User: The target is the sulfur carrier subunit of molybdopterin synthase. Where does this antibody Fv meet it?

Target sequence: MIRVLLFAHLKEQLNRSELTIEREKMTVKDLKEELEKTYLLSQAASLMIAVNEEFVTDQEVIRAGDVVALIPPVSGG

Starting design: VH: EVQLVQSGAEVKKPGSSVKVSCKASGYNFTRYELHWVRQAPGQGLEWIGYIIPLFGVIKYAQKFQGRVTLTSDKSTSTAYMELSSLRSEDTAVYYCARFEITTSSFPVWGQGTTVTVSS VL: DIQMTQSPSSLSASVGDRVTITCRASEHDDTYVSWYQQKPGKVPKLLIYNTNKLEEGVPSRFSGSGSGTDFTLTISSLQPEDVATYYCQHGYYLPATFGQGTRLEIK

Predicted starting complex, target first:
Amino acid sequence: MIRVLLFAHLKEQLNRSELTIEREKMTVKDLKEELEKTYLLSQAASLMIAVNEEFVTDQEVIRAGDVVALIPPVSGG
Amino acid sequence: EVQLVQSGAEVKKPGSSVKVSCKASGYNFTRYELHWVRQAPGQGLEWIGYIIPLFGVIKYAQKFQGRVTLTSDKSTSTAYMELSSLRSEDTAVYYCARFEITTSSFPVWGQGTTVTVSS
Amino acid sequence: DIQMTQSPSSLSASVGDRVTITCRASEHDDTYVSWYQQKPGKVPKLLIYNTNKLEEGVPSRFSGSGSGTDFTLTISSLQPEDVATYYCQHGYYLPATFGQGTRLEIK
């Protein structure tokens, strides 16, 4: 179970504070693609992603039990 | 143990620049937001900006835009804050602090660097 | 930007008193607040995060509460070592915003 935490305008856009993804593992890139397709976040590719408090790149792997944070790019404030 | 160790006190003249360092240890330096906050004598905490070294992402408070530059050196796990065109009101203690995303807070602070701007 | 306004600006109380410090956000009721203690000549110390969660190693006489725009730090029984300035901080909105501080003294 992967927990995905939402911040800033993403909370309002999805009307929730978190998502749960039932996978054993996925890359950060896979997550961004799923956010675009399943949750209709059209600019998910520009999100910064943190896993267990640490920012990670698109090639890194997320595993069951990880906590993932979606950090929008800085343009709002 | 997570630690942030800052450079020593500085005395500067108006119009000059200061560069404060913050050496990190005990964690993956590039993977966290590192923020800078200052405190003038007898005053509150004032946010300056942050850097995420992994991505080279930097944001400045509007008040400091154009005068502050945040950089980092990944090989030494050291962040830098440079403030230019110094004025007497820039006299303050300057802190670096590591941001924790899930708690939205600063549990770890550097010891502070006193910068005094006087003629 | 979100402004955080603390009250009172200063406060004097006796050992054993219940002390309450408030913090009001200028906008929005969807946020969390952190509270910091700063003693003279020391760095700020995190006491409370996520509005009501006690940081490890912080005495249980400290507690936090609030929702919407109104947040409170409470010291259930003031101790001499609690003399400090207290700051609230808005959650994850940039720029990070601190209240102006509340100076707490012992009578």
């Amino acid at each position: 179970m992967i927990r995905v935490l939402l911040f800033a305008h993403l909370k309002e856009q999805l009307n929730r504070s978190e998502l749960t993804i039932e996978r054993e593992k996925m890359t950060v890139k896979d997550l961004k693609e799923e956010l675009e397709k399943t949750y209709l976040l059209s600019q998910a590719a520009s999100l910064m992603i943190a896993v267990n408090e640490e920012f990670v790149t698109d090639q890194e792997v997320i595993r069951a039990g990880d906590v993932v944070a979606l950090i929008p790019p800085v343009s709002g404030g | 143990e997570v630690q942030l160790v800052q450079s020593g006190a500085e005395v500067k003249k108006p119009g000059s620049s200061v560069k404060v360092s913050c050496k990190a240890s005990g964690y993956n330096f590039t993977r966290y937001e590192l923020h800078w906050v200052r405190q003038a004598p007898g005053q509150g905490l004032e946010w300056i900006g942050y850097i995420i070294p992994l991505f080279g992402v930097i944001k400045y408070a509007q008040k400091f835009q154009g005068r502050v530059t945040l950089t980092s050196d990944k090989s030494t796990s050291t962040a830098y804050m440079e403030l230019s065109s110094l004025r007497s009101e820039d006299t303050a203690v300057y802190y670096c602090a590591r941001f924790e995303i899930t708690t939205s807070s600063f549990p770890v602070w550097g010891q502070g660097t006193t910068v005094t701007v006087s003629s | 930007d979100i402004q955080m306004t603390q009250s009172p600006s200063s406060l004097s109380a006796s050992v054993g008193d219940r002390v309450t410090i408030t913090c009001r956000a200028s906008e929005h009721d969807d946020t969390y607040v952190s509270w910091y203690q700063q003693k003279p000549g020391k760095v700020p110390k995190l006491l409370i995060y996520n509005t009501n969660k006690l940081e490890e190693g912080v005495p249980s006489r400290f507690s936090g509460s609030g929702s919407g725009t109104d947040f409170t730090l409470t010291i259930s029984s003031l101790q001499p070592e609690d003399v400090a300035t207290y700051y609230c901080q808005h959650g994850y909105y940039l720029p990070a915003t601190f209240g102006q501080g509340t100076r707490l003294e012992i009578k």

Advisor: The site combines hydrophobic target residues, including F7, M48, F55 and I71, with acidic E53, E54 and E60 and the P72 to V74 loop. All structures and effects here are a structural model's predictions, plausible but untested. Binder residues are marked VH or VL and numbered sequentially along each chain.

User: What does VH R31H + VL L94K do?

Advisor: This variant is far less likely to bind than the starting design, by the model, and has no reliable placement. Originally, VH R31 forms a salt bridge with target E60, while VL L94 grazes target V74. Either mutation could be responsible.

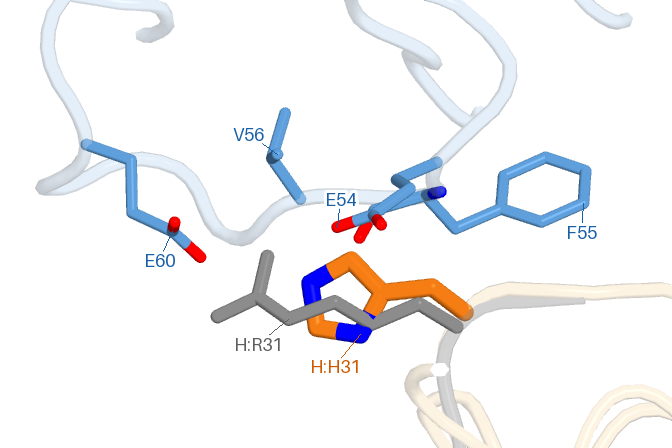
VH R31H overlaid on the earlier pose, with the old side chain gray, the new orange, and target E54, F55, V56 and E60 blue. Dashes in these pictures mark polar contacts in a single prediction; only those that persist from model to model count as bonds in the text.

User: And VH I52F + VH I101F?

Advisor: It is a much poorer predicted binder, with no dependable pose. Both isoleucines rest against target F55, so the larger rings may crowd that surface.

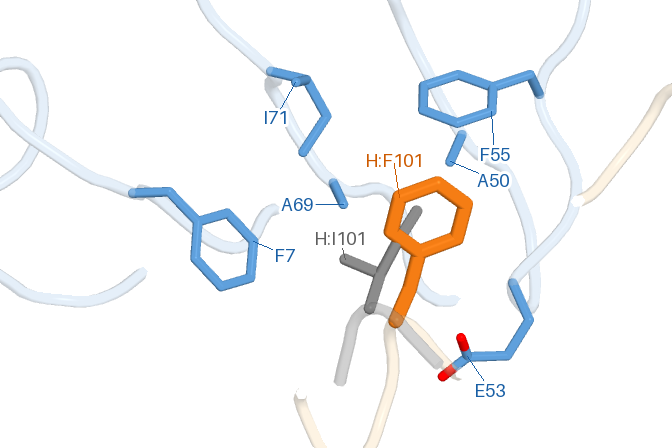
VH I101F overlaid on the earlier pose, near target F7, E53, F55 and I71.

User: What about VL Y32K?

Advisor: The model rates binding far less likely and cannot settle on a placement. The tyrosine has no consistent target contact, so lost contacts do not explain this.

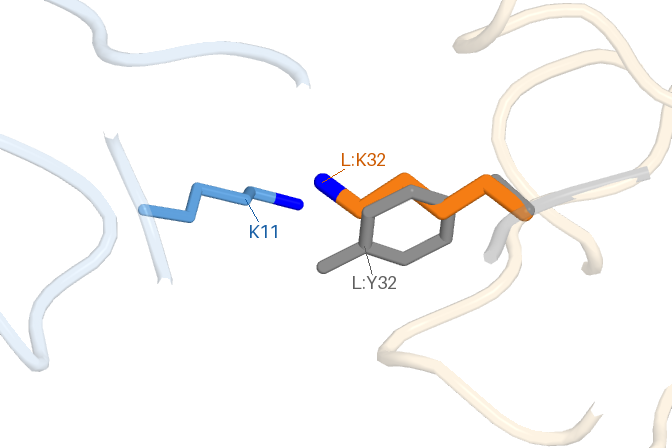
VL Y32K overlaid on the earlier pose, near target K11.

User: How does VH Y32N fare?

Advisor: It gives a poorer predicted binder. Tyrosine lies against target E53 and E54 and hydrogen-bonds to E54, whereas the shorter asparagine only skims them. VH N28 also loses target E54, and VH I101 its backbone hydrogen bond to target E53, suggesting that the ring steadies neighbouring contacts.

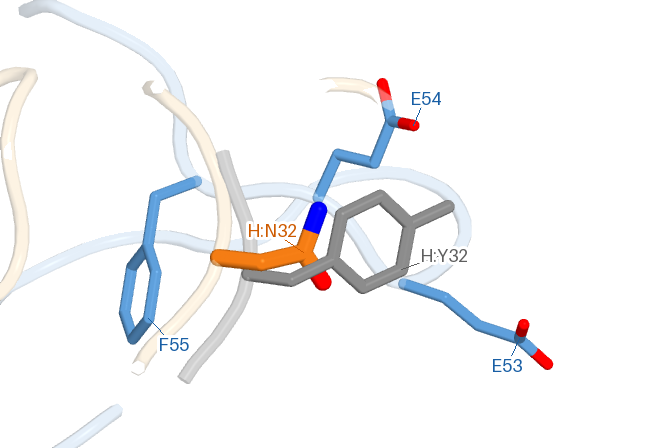
VH Y32N beside target E53, E54 and F55.

User: And VH N28K?

Advisor: Binding becomes much less likely, by the model. Asparagine hydrogen-bonds to target E54. Lysine offers a complementary charge but yields no trustworthy pose, so length and geometry may matter more here.

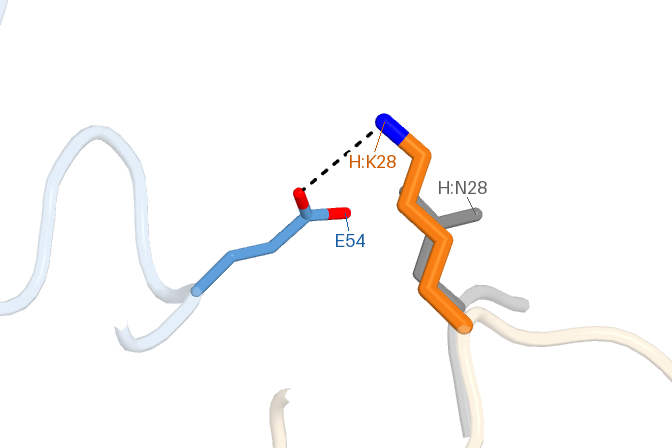
VH N28K beside target E54.

User: What happens with VH R31M?

Advisor: This is a far poorer predicted binder, and its placement is uncertain. Methionine is long, like arginine, but cannot reproduce its salt bridge to target E60 or its side-chain hydrogen bond to the target F55 backbone.

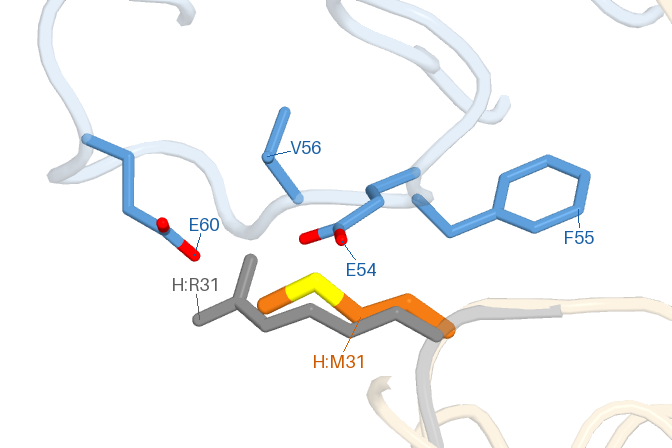
VH R31M overlaid on the earlier pose, near target E54, F55 and E60.

User: And VH R31L + VH L54F?

Advisor: By the model, this variant is also far less likely to bind, with no clear pose. It removes the arginine's charge and enlarges a leucine lying along target F55, V56 and T57. The effect of VH L54F cannot be separated out.

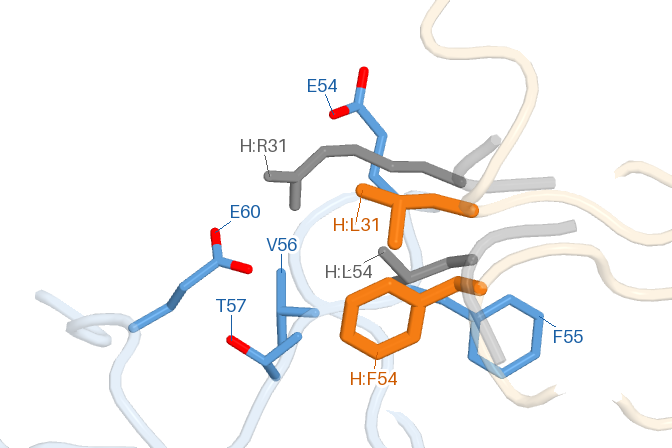
VH R31L + VH L54F overlaid on the earlier pose, near target F55, V56, T57 and E60.

User: What does VH V57M do?

Advisor: It makes a much poorer predicted binder. Valine only brushes target M48. A longer side chain might not fit, but without a reliable pose that remains a guess.

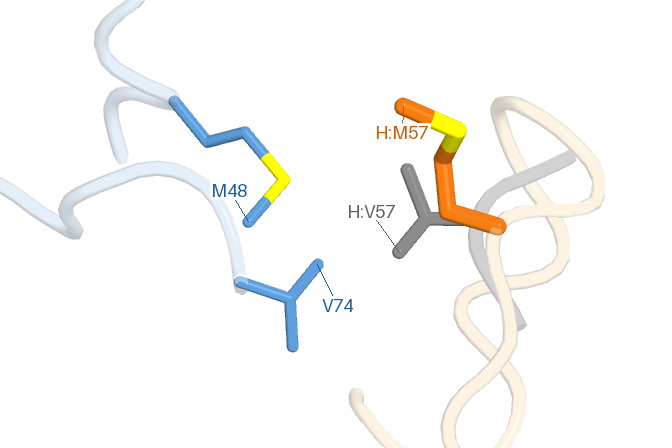
VH V57M overlaid on the earlier pose, near target M48 and V74.

User: How about VH E33A?

Advisor: The model finds it more likely to bind, making it the best design so far. Glutamate presses against target F55, which alanine hardly reaches. VH R31 gains a salt bridge to target E54 but loses its side-chain hydrogen bond to the target F55 backbone, and VL Y92 leaves target F7 and I71. Removing a negative charge beside a hydrophobic ring in an acidic loop plausibly outweighs those losses.

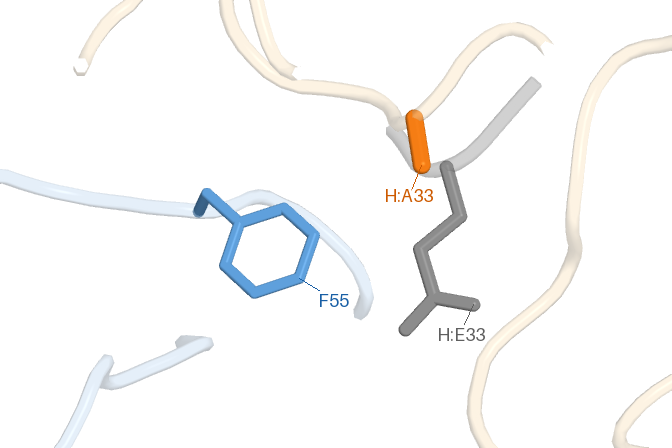
VH E33A beside target F55.

User: With VH E33A kept, what does VH R31S do?

Advisor: The result is a poorer predicted binder. Serine hydrogen-bonds to the target F55 backbone, but the salt bridges to target E54 and E60 disappear, as does a hydrogen bond from VH K59 to the target S75 backbone. Hydrogen bonding apparently cannot replace arginine's charge.

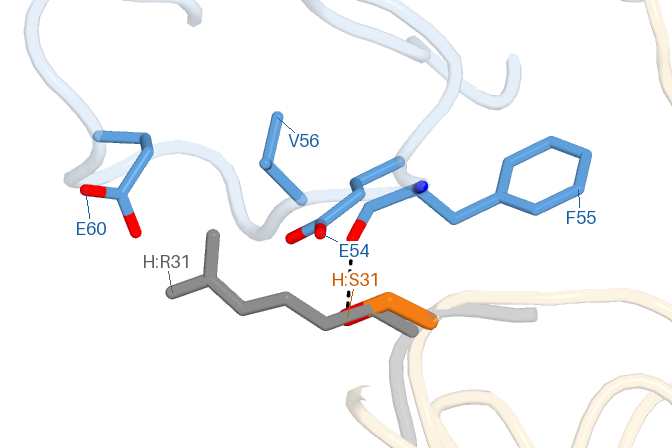
VH R31S beside target E54, F55 and E60.

User: And VH T30V + VL P95L?

Advisor: This variant is more likely to bind, by the model, and both mutations join the best design so far. Neither position contacts the target consistently before or after, but VL L94 now settles against target F55. Replacing proline may let that loop adjust, though neither mutation can be credited alone.

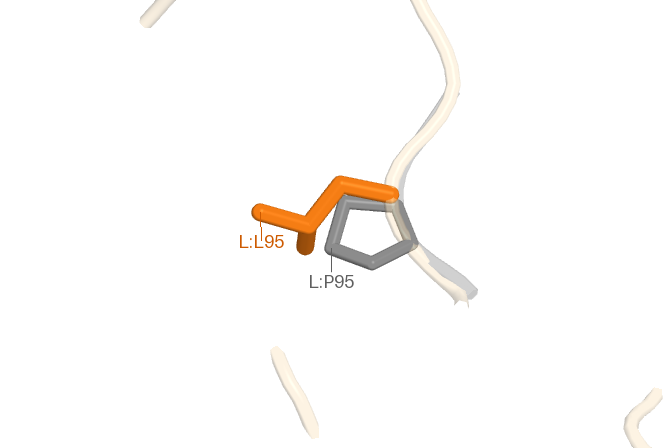
VL P95L, with the old binder overlaid on the new pose and no target residue close enough to draw.

User: What about VL Y93N?

Advisor: It is a better predicted binder and becomes the best design so far. Tyrosine spreads across target F7, A8, I71 and P72. Asparagine keeps A8 and P72 and adds a hydrogen bond to the P72 backbone, while VH I101 gains packing against target E53. A well-placed polar group seems worth more here than broad coverage.

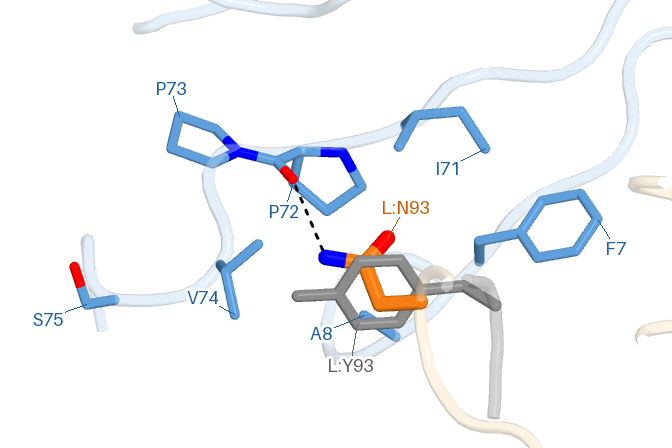
VL Y93N beside target F7, A8, I71 and P72.

User: How does VH F55M + VL D30N compare?

Advisor: Predicted binding is about the same, so neither is kept. Methionine retains the ring's contacts with target M48 and F55 but loses V56. VL N30 makes a backbone hydrogen bond to target K11, which aspartate only grazes, and VH I101 reaches target I71. Gains and losses may cancel.

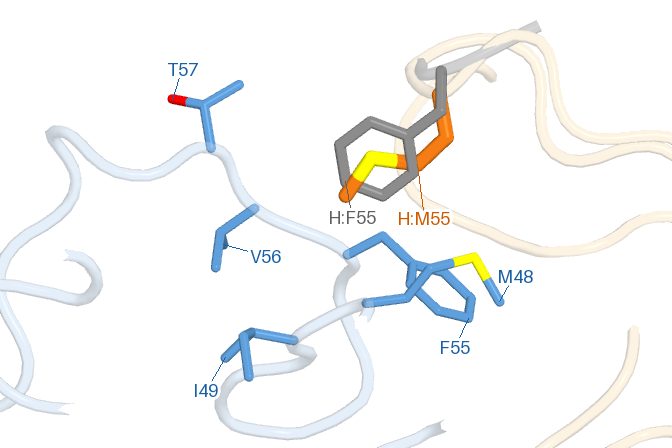
VH F55M beside target M48, F55 and V56.

User: And VL N93F?

Advisor: Binding is less likely, by the model. Phenylalanine touches target F7, A8 and V74 but gives up P72 and its backbone hydrogen bond. A new salt bridge from VL D30 to target K11 does not compensate, which again suggests that asparagine suits this spot better than a ring.

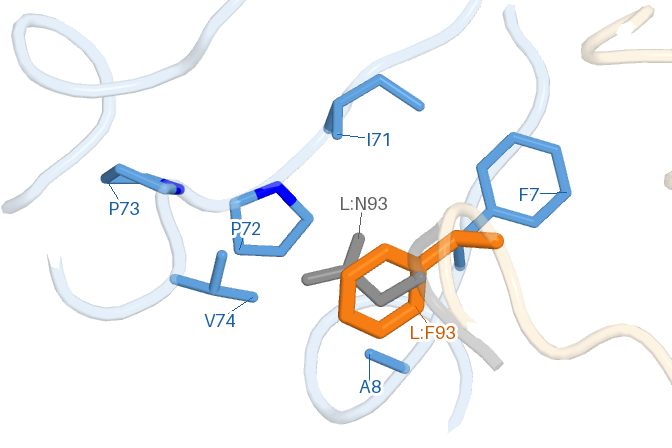
VL N93F beside target F7, A8, P72 and V74.

User: What about VH I101V + VL N93G?

Advisor: It is a comparable predicted binder, and the best design so far stands. Valine keeps the backbone hydrogen bond to target E53 while trading packing there for target I71. Glycine loses the bond to target P72, but VL Y92 gains one to the target H9 backbone. The P72 bond thus appears dispensable in this combination.

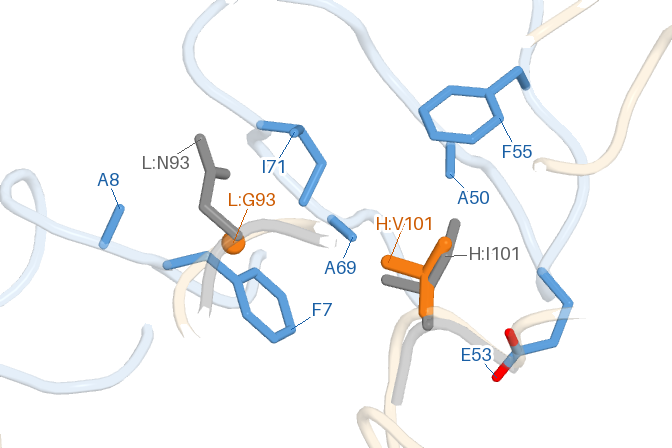
VH I101V + VL N93G beside target F7, A8, E53, F55 and I71.

User: And VL Y32E?

Advisor: The model finds it about as likely to bind, and it is not carried forward. Neither side chain holds a target contact. The ring seems unnecessary, so VL Y32K may suffer from its positive charge, although that variant has a different background.

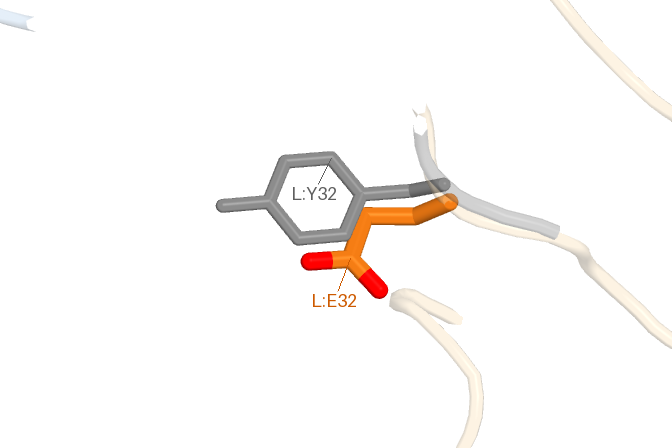
VL Y32E, with no target residue close enough to draw.

User: What does VH E100R + VH I101V do?

Advisor: Predicted binding hardly changes, so the pair is not kept. Arginine rests against target E53, replacing a glutamate close to that like charge. Valine gains target I71 but loses target F7 and the backbone hydrogen bond to E53, and VH V57 loses target M48. These losses may offset any relief of repulsion.

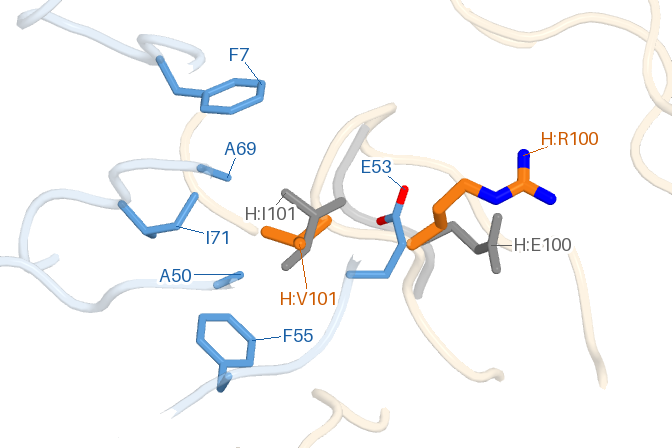
VH E100R + VH I101V beside target F7, E53, F55 and I71.

User: Which design is best overall?

Advisor: The one carrying VH T30V + VH E33A + VL Y93N + VL P95L, a far better predicted binder than the start. In its confidently modelled interface, VL L95 also reaches target V74.

Final design: VH: EVQLVQSGAEVKKPGSSVKVSCKASGYNFVRYALHWVRQAPGQGLEWIGYIIPLFGVIKYAQKFQGRVTLTSDKSTSTAYMELSSLRSEDTAVYYCARFEITTSSFPVWGQGTTVTVSS VL: DIQMTQSPSSLSASVGDRVTITCRASEHDDTYVSWYQQKPGKVPKLLIYNTNKLEEGVPSRFSGSGSGTDFTLTISSLQPEDVATYYCQHGYNLLATFGQGTRLEIK

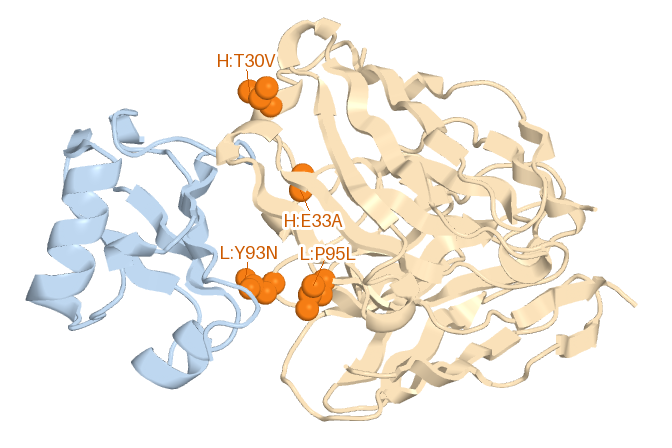
The final complex, with the target pale blue, the binder pale orange and side chains that differ from the start as orange spheres.

User: What does this target want from a binder?

Advisor: The predictions favor charged and polar partners for the target's acidic loop: arginine at VH 31 for E54 and E60, tyrosine at VH 32 for E54, and hydrogen bonds to E53 from VH T102 and the VH I101 backbone. Around target F55, they favor hydrophobic side chains at VH 52, 54, 55 and 101 and VL 94, with small, neutral alanine at VH 33. Near target P72, they prefer asparagine to an aromatic ring at VL 93. VH V30 and VL L95 are supported only as a pair.

They argue against replacing VH R31, placing lysine at VH 28 or VL 32, lengthening VH V57 to methionine, or putting phenylalanine at both VH 52 and VH 101.